On the GrpB family protein, the surface covered by this binder centres on a pocket where helices, strands and loops meet, lined with histidines, basic side chains and hydrophobic patches. The 70-residue minibinder has three helices, and it sets the end of the third, with a short tail, into that pocket while the other two rest alongside.

The target sequence: MRKIVVVPYENHWGEKFQAEAKRLKEAMPERVKIHHIGSTSVPGLAAKPIVDMIMEVENIERVDEWNKLFEKLGYIVKGENGISGRRFFMHGTEEKRSYHLHVFERGNPEIIRHLAFRDYMIAHCEEAEAYATLKNELATKYTYDGGKYTEGKTKFIRNIDKKAKEWLENNASE

The starting binder: NEEEKIIEKLKEEVREINREAEDDDEAYRKFMKAMKKYRKKVAKMKGPSKEIYEEMREVKRSFLMMQFNY

Structure prediction before any mutation:
């Protein structure tokens, strides 16, 4: 049975992201943009200790030509893995996952959605604190029930996505 | 009603998959198999509602959110 592990925010998550992003950028056959996303990108936010990244590429279909390259960098190739227009890569072992890499074509709306979530939570520390509290409660109550853990977060995440989208639109309309 | 019971059974099966799977690959494989099974059940129904298709899409979306460290 898989255990839900949520730990307090760790300052070195940003350093882990920067080092891996540099390693990826230096290895890619074209210039790419890489973003730190998810809970590990929000200071003070408790999270599973897995660093999520989005890589933006010019043509998502060309990424399939890079699978051997990703394997040499220690990534497990997952393909779309249920999300059309994504290429998904996992770095680390099942026991010690370090990075999740989500590759999207430039302009994919998923990129903006994840960045808006991150930026909103950074700008609104009370929401980040509320989310950390919720996650800790759910992880305690549903330690070995990832389904119920995820169900308990779903409404909060959707509400934040809505707020983040509206907030981003208001700031962009200056 | 019958559609509500079908959705409840799908959700229960997905929870069991998430509890019992040894790793993410096993969970994903079993999830996709379950979704295919329930899509077939709905396709055999007489006049399935728009709502049951929306419910199934939401189950899929919620499951796939687990691939991100929100």
């Amino acid at each position: 049975m898989r255990k839900i592990v949520v730990v307090p925010y760790e300052n070195h998550w940003g350093e882990k992201f920067q080092a891996e992003a540099k390693r990826l950028k230096e290895a890619m056959p074209e210039r790419v943009k890489i973003h730190h996303i998810g809970s590990t990108s929000v200071p003070g936010l408790a999270a599973k200790p897995i660093v999520d990244m989005i890589m933006e590429v010019e043509n998502i279909e060309r990424v399939d030509e890079w699978n051997k390259l990703f394997e040499k960098l220690g990534y497990i190739v997952k393909g779309e893995n249920g999300i059309s227009g994504r290429r998904f890569f996992m770095h680390g072992t099942e026991e010690k996952r370090s990075y999740h890499l989500h590759v999207f074509e430039r302009g994919n709306p998923e990129i903006i959605r994840h960045l808006a979530f991150r930026d909103y939570m950074i700008a609104h520390c009370e929401e980040a604190e509320a989310y950390a509290t919720l996650k800790n409660e759910l992880a305690t109550k549903y330690t070995y029930d990832g389904g119920k853990y995820t169900e308990g977060k779903t409404k909060f995440i959707r509400n934040i996505d809505k707020k983040a989208k509206e907030w981003l639109e208001n700031n962009a309309s200056e | 009603n019958e559609e509500e019971k079908i959705i409840e059974k799908l959700k229960e099966e997905v929870r069991e998959i998430n509890r019992e799977a040894e790793d993410d690959d096993e969970a994903y494989r079993k999830f996709m198999k379950a979704m295919k099974k329930y899509r077939k059940k709905v396709a055999k129904m007489k006049g399935p509602s728009k709502e049951i298709y929306e419910e199934m899409r939401e189950v899929k979306r919620s499951f796939l959110m687990m691939q991100f460290n929100y």

None of these binders has been made or assayed, so every structure and every effect on binding is a prediction. Each variant is built on the current lead, initially the starting binder, and compared with it.

What does glycine do in place of the binder's Leu64, which rests against the target's Gly82 and Ile83? Computed binding goes down sharply. The glycine backbone hydrogen-bonds to target Arg86, but the leucine's packing is gone, and binder Tyr28 loses its hold on Gly82. Glycine probably leaves a gap and may also loosen the third helix.

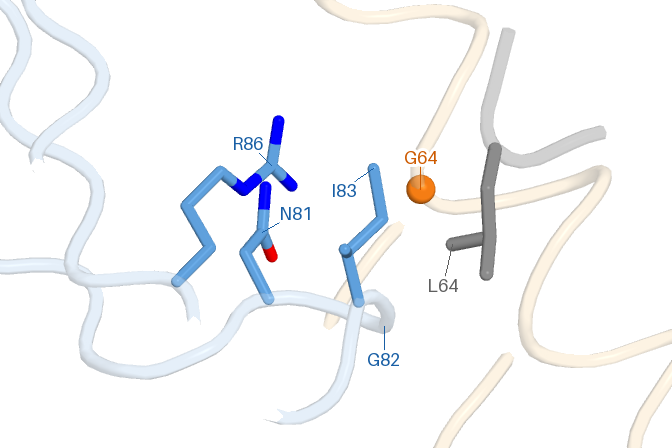
Glycine in place of Leu64 near target Gly82, Ile83 and Arg86, with the old side chain gray, the new residue orange and the target's residues blue. Dashes in these pictures mark polar contacts in a single prediction; a bond that most other predictions lack is treated as absent in the text.

How about glutamine in place of Met66, a third-helix residue lying against target Thr150? Computed binding goes up, and this variant becomes the current lead. Glutamine keeps the packing and adds a hydrogen bond to Thr150, while binder Tyr70 gains one to target His114. An amide plausibly suits the threonine's hydroxyl better than methionine does.

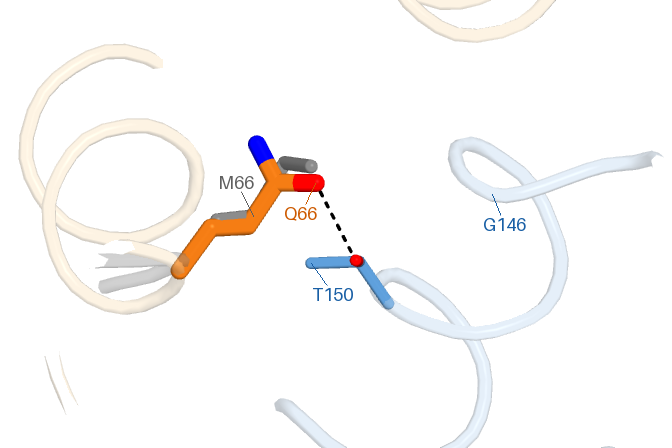
Glutamine in place of Met66, beside target Gly146 and Thr150.

Does aspartate in place of Glu22, a loop residue that grazes target Arg2, make a difference? Computed binding holds steady, and the lead stays. The shorter acid only brushes target Met1 and Arg2.

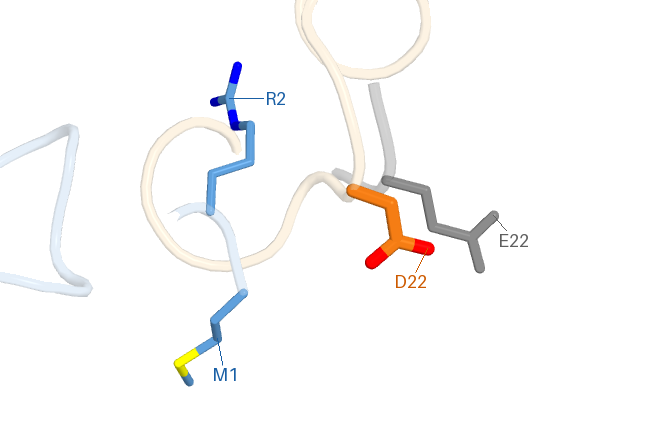
Aspartate in place of Glu22, near target Met1 and Arg2.

In the first helix, Asn18 touches target Gly147 and hydrogen-bonds through its backbone to target Arg2. What comes of aspartate in its place? Computed binding is about the same, so the change is dropped. Aspartate adds a salt bridge to Arg2 and contact with target Gly146, but an exposed ion pair may barely repay the cost of displacing water.

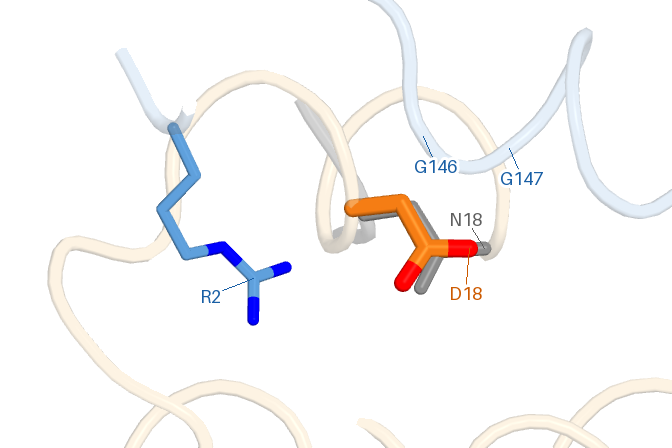
Aspartate in place of Asn18, with target Arg2, Gly146 and Gly147.

What about leucine in place of Arg15, which lies along target Lys148 and forms a salt bridge with target Glu151? Computed binding hardly moves, and arginine stays. Leucine trades those contacts for one with target Gly147, suggesting that the bridge is dispensable.

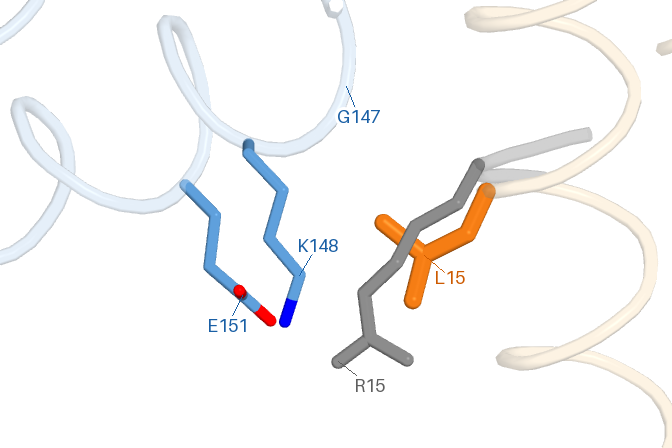
Leucine in place of Arg15, with target Gly147, Lys148 and Glu151.

What if the charge at the edge of target Arg2 is reversed, with lysine in place of Glu22? Computed binding stays level, and the lead is unchanged. Lysine also just skims Arg2, probably too loosely for charge to count.

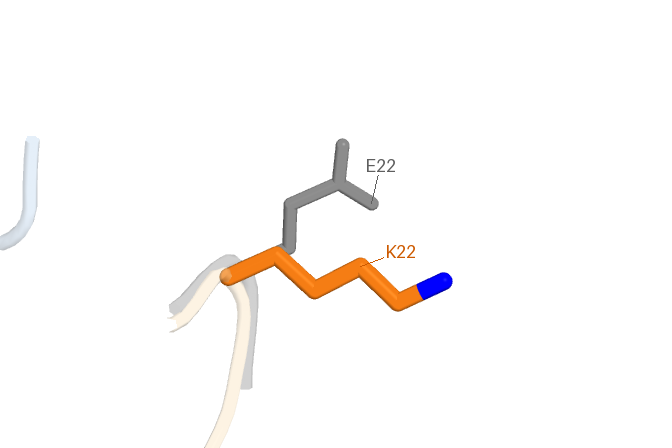
Lysine in place of Glu22, with no target residue close enough to show.

How does serine fare in place of Met65, a third-helix residue in only slight contact with target Arg113? Computed binding goes down. Serine finds no lasting partner, and hydrogen bonds vanish between binder Ser62 and target Thr154 and between binder Gln67 and target His100. Methionine may support its neighbours through its bulk or its stronger preference for helices.

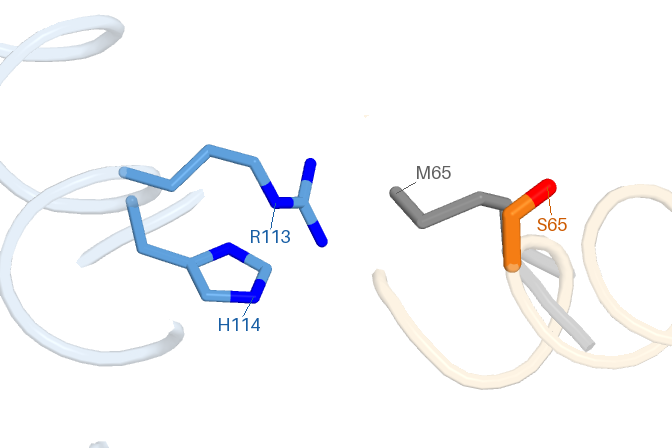
Serine in place of Met65, near target Arg113 and His114.

Earlier in that helix, what follows from leucine in place of Glu58, the salt-bridge partner of target Arg158? There is no real shift in computed binding, so glutamate remains. Leucine leans on the same arginine, and that packing may offset the lost charge pair.

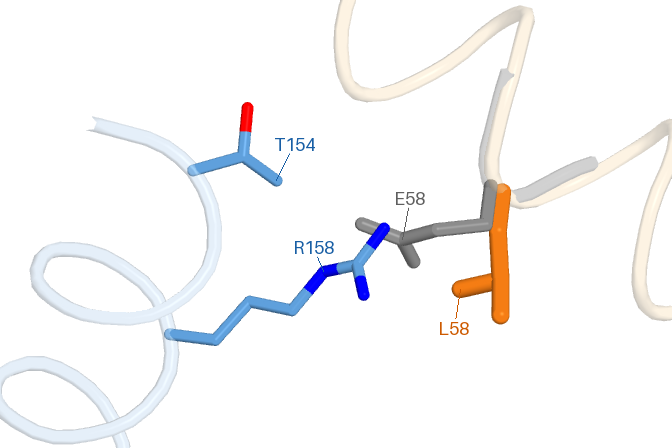
Leucine in place of Glu58, near target Thr154 and Arg158.

What happens with glutamate in place of Ala21, asparagine in place of Asp23 and valine in place of Leu64? Both original loop residues graze target Arg2, Asp23 also grazes target Glu94, and the leucine sits against target Gly82 and Ile83. Together, the changes send computed binding down. Glu21 has no stable contact, Asn23 brushes Glu94, and Val64 keeps the leucine's partners. Valine's shorter, branched shape is less suited to a helix, though the loss cannot be assigned to one change.

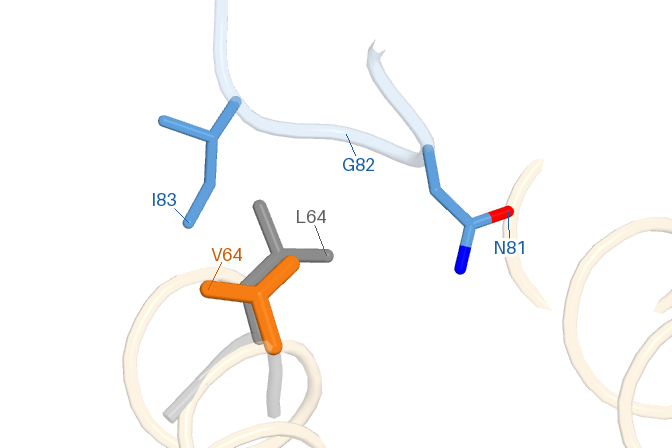
Valine in place of Leu64, beside target Asn81, Gly82 and Ile83.

And leucine in place of both Arg15 and Asp25, with glycine in place of Ala27? In the lead, the first two form salt bridges with target Glu151 and Lys78 respectively, and the alanine just reaches target Arg2. Computed binding goes down a long way. Leu15 touches target Gly147 and Glu151, while the other two make no lasting contact. Since Leu15 alone is tolerated, suspicion falls on the lost Lys78 bridge, a second helix weakened by glycine, or the combination.

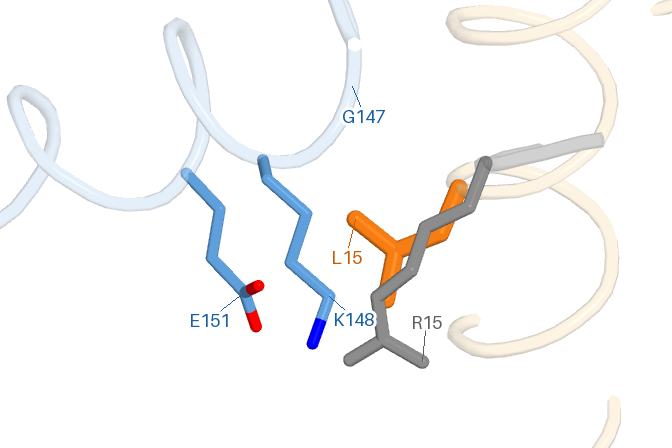
Leucine in place of Arg15, near target Gly147, Lys148 and Glu151.

How do the target's Gly82 and Ile83 take to phenylalanine in place of their neighbour Leu64? Computed binding goes down. The ring meets both, but binder Tyr28 loses its hydrogen bond to the Gly82 backbone. Taken with glycine and valine, this suggests a spot that prefers leucine's size and shape.

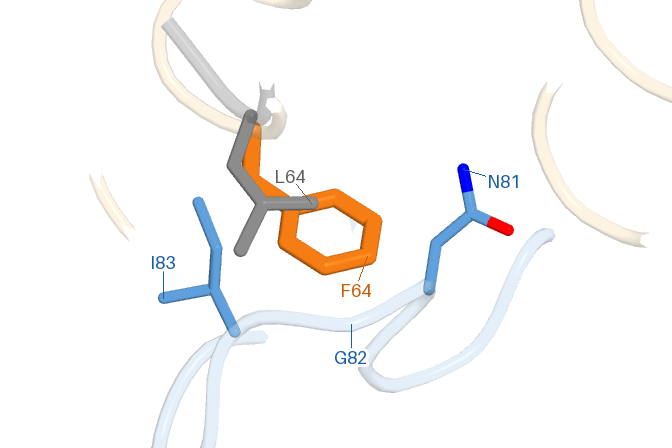
Phenylalanine in place of Leu64, beside target Asn81, Gly82 and Ile83.

What of phenylalanine in place of Gln66, which touches and hydrogen-bonds to target Thr150? Down goes computed binding, by a wide margin. The ring makes only glancing contact with target Arg2, Lys48, Gly146 and Thr150. It probably cannot settle into these polar surroundings as flexible glutamine or methionine can.

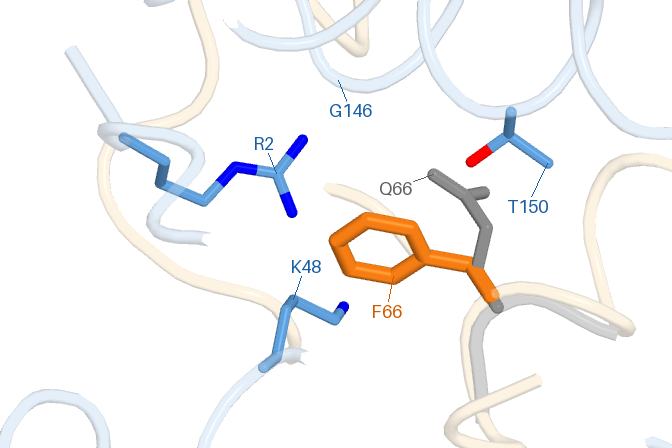
Phenylalanine in place of Gln66, among target Arg2, Lys48, Gly146 and Thr150.

What results from threonine in place of Asp23, phenylalanine in place of Tyr28 and tryptophan in place of Phe68? On the target, Asp23 skims Arg2 and Glu94, Tyr28 holds Asn81 and Gly82, and Phe68 nestles among Ile37, Ile83, His102 and His114. Computed binding is little changed, and the lead stands. Tryptophan additionally reaches target Ile54 and Phe104, Phe28 packs without the tyrosine's hydrogen bond, and Thr23 brushes Glu94. Binder Gln66 also loses its hydrogen bond, so gains and losses may cancel.

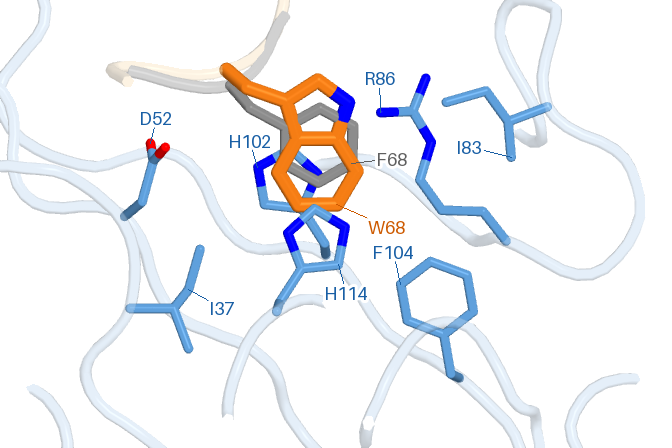
Tryptophan in place of Phe68, among target Ile37, Ile83, His102, Phe104 and His114.

What about threonine in place of Asp23, isoleucine in place of Ser62 and glutamate in place of Tyr70? Asp23 has the same faint contacts, Ser62 hydrogen-bonds to target Thr154, and the terminal Tyr70 lies against target Gly38, His114, Phe117 and Ile157. Computed binding goes up, and all three changes pass into the current lead.

Glu70 forms a salt bridge with target Arg113 and keeps contact with His114 and Phe117, despite the target's Asp161 nearby. Ile62 covers target Glu151 and Thr154, and Thr23 settles against target Glu94. Charge pairing in the pocket and extra packing along the helix are both plausible contributors, but neither is tested alone.

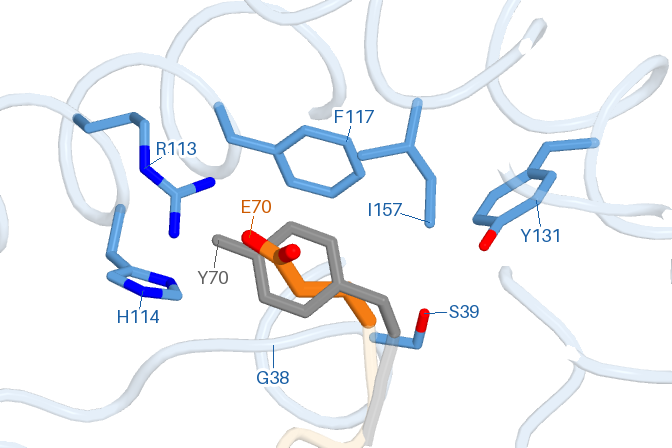
Glutamate in place of Tyr70, among target Arg113, His114, Phe117 and Tyr131.

Does glutamate in place of Lys9, a first-helix residue with no regular partner on the target, alter anything? Computed binding is essentially unchanged, and lysine is kept. The glutamate likewise stays out of the interface.

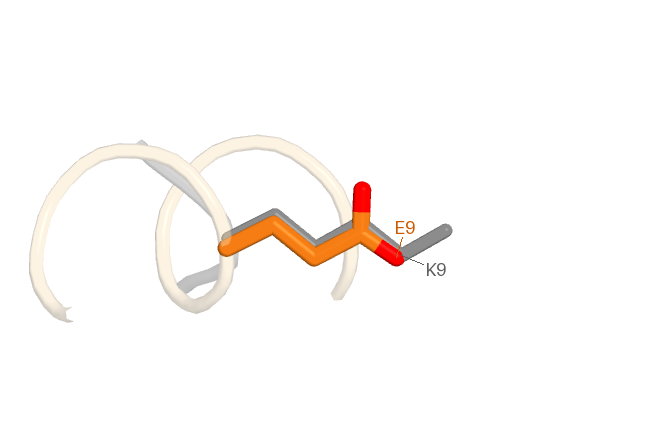
Glutamate in place of Lys9, with no target residue near enough to draw.

How does the binder fare with aspartate in place of Asn18, arginine in place of Gln67 and isoleucine in place of Glu70? On the target, Asn18 meets Arg2 and Gly147, Gln67 touches Phe88 and hydrogen-bonds to Asn81, Arg86 and His100, and Glu70 pairs with Arg113. Computed binding goes down steeply, and the binder cannot be placed reliably, so its new contacts are unknown. Asp18 is neutral in an earlier lead, which points tentatively to the other two: arginine would bring positive charge near Arg86, and isoleucine cannot form a salt bridge.

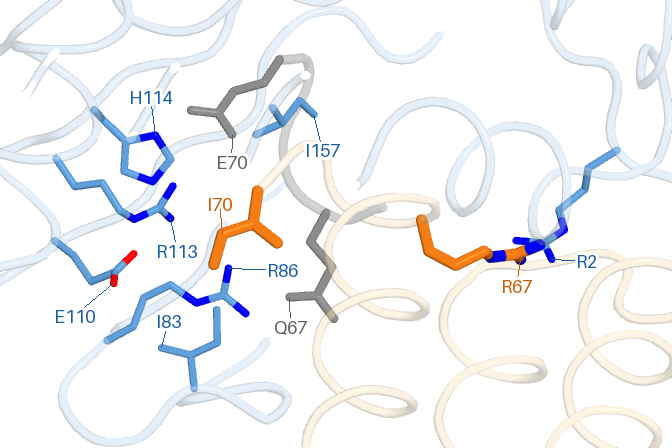
Isoleucine in place of Glu70 and arginine in place of Gln67, laid onto the earlier design's pose near target Arg86, Arg113 and His114.

What comes of lysine in place of Glu22, valine in place of Tyr28 and tryptophan in place of Phe68? Glu22 grazes target Arg2, Tyr28 holds target Asn81 and Gly82, and Phe68 sits among target Ile83, His102 and His114. Computed binding goes down. Tryptophan again reaches further, but Val28 retains only Asn81, and Lys22 has no settled contact. The other two changes appear in neutral variants, so losing the ring at position 28 is the likeliest cause, though unproven.

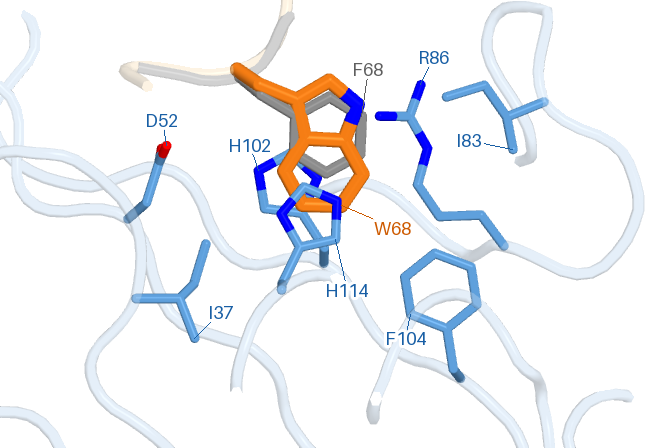
Tryptophan in place of Phe68, with target Ile37, Ile83, His102, Phe104 and His114.

In the tail, Asn69 hydrogen-bonds to the backbones of target Ser39, Lys48 and Ile50, and through its own backbone to target Asp52. What does histidine do in its place? Computed binding goes down. Histidine keeps the Ser39 link, bonds to Asp52 and presses against its neighbours, but the bonds to Lys48 and Ile50 disappear, as does that from binder Gln67 to target His100. The small amide seems to match this backbone geometry better than a ring.

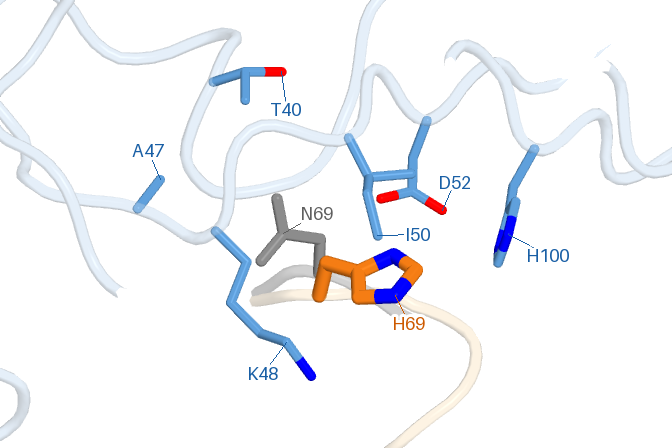
Histidine in place of Asn69, among target Lys48, Ile50, Asp52 and His100.

The best design overall has threonine in place of Asp23, isoleucine in place of Ser62, glutamine in place of Met66 and glutamate in place of Tyr70. Its computed binding is far above that of the start, and its interface is predicted with confidence.

The final binder: NEEEKIIEKLKEEVREINREAETDDEAYRKFMKAMKKYRKKVAKMKGPSKEIYEEMREVKRIFLMQQFNE

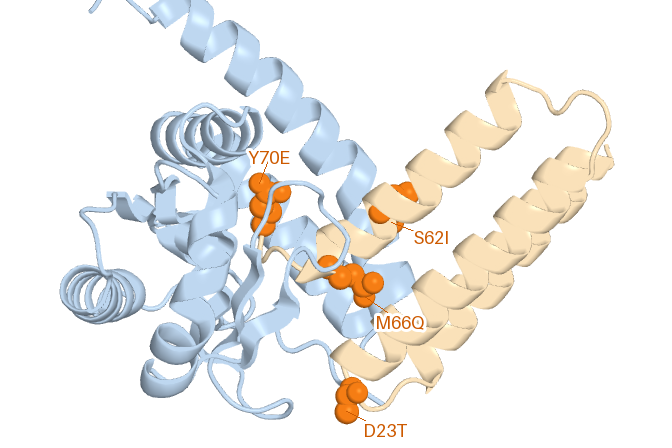
The final complex, with the target pale blue, the binder pale orange and side chains that differ from the start as orange spheres.

For this target, the predictions favor an interface carried by the binder's third helix and tail. They prefer leucine at 64, methionine over serine at 65, and amides at 66 and 69, with Gln67 supplying further hydrogen bonds and an aromatic ring at 68 filling the pocket. Isoleucine at 62, an acid at 70 facing target Arg113 and threonine at 23 are favored as a set. On the second helix, a ring at 28 and an acid at 25 look worth keeping, though that evidence comes from combined changes.

Binder positions 9, 15, 18, 22 and 58 accept the replacements tried with little predicted effect. The things to avoid are glycine within the helices, rings at 64, 66 or 69, and probably a positive charge at 67.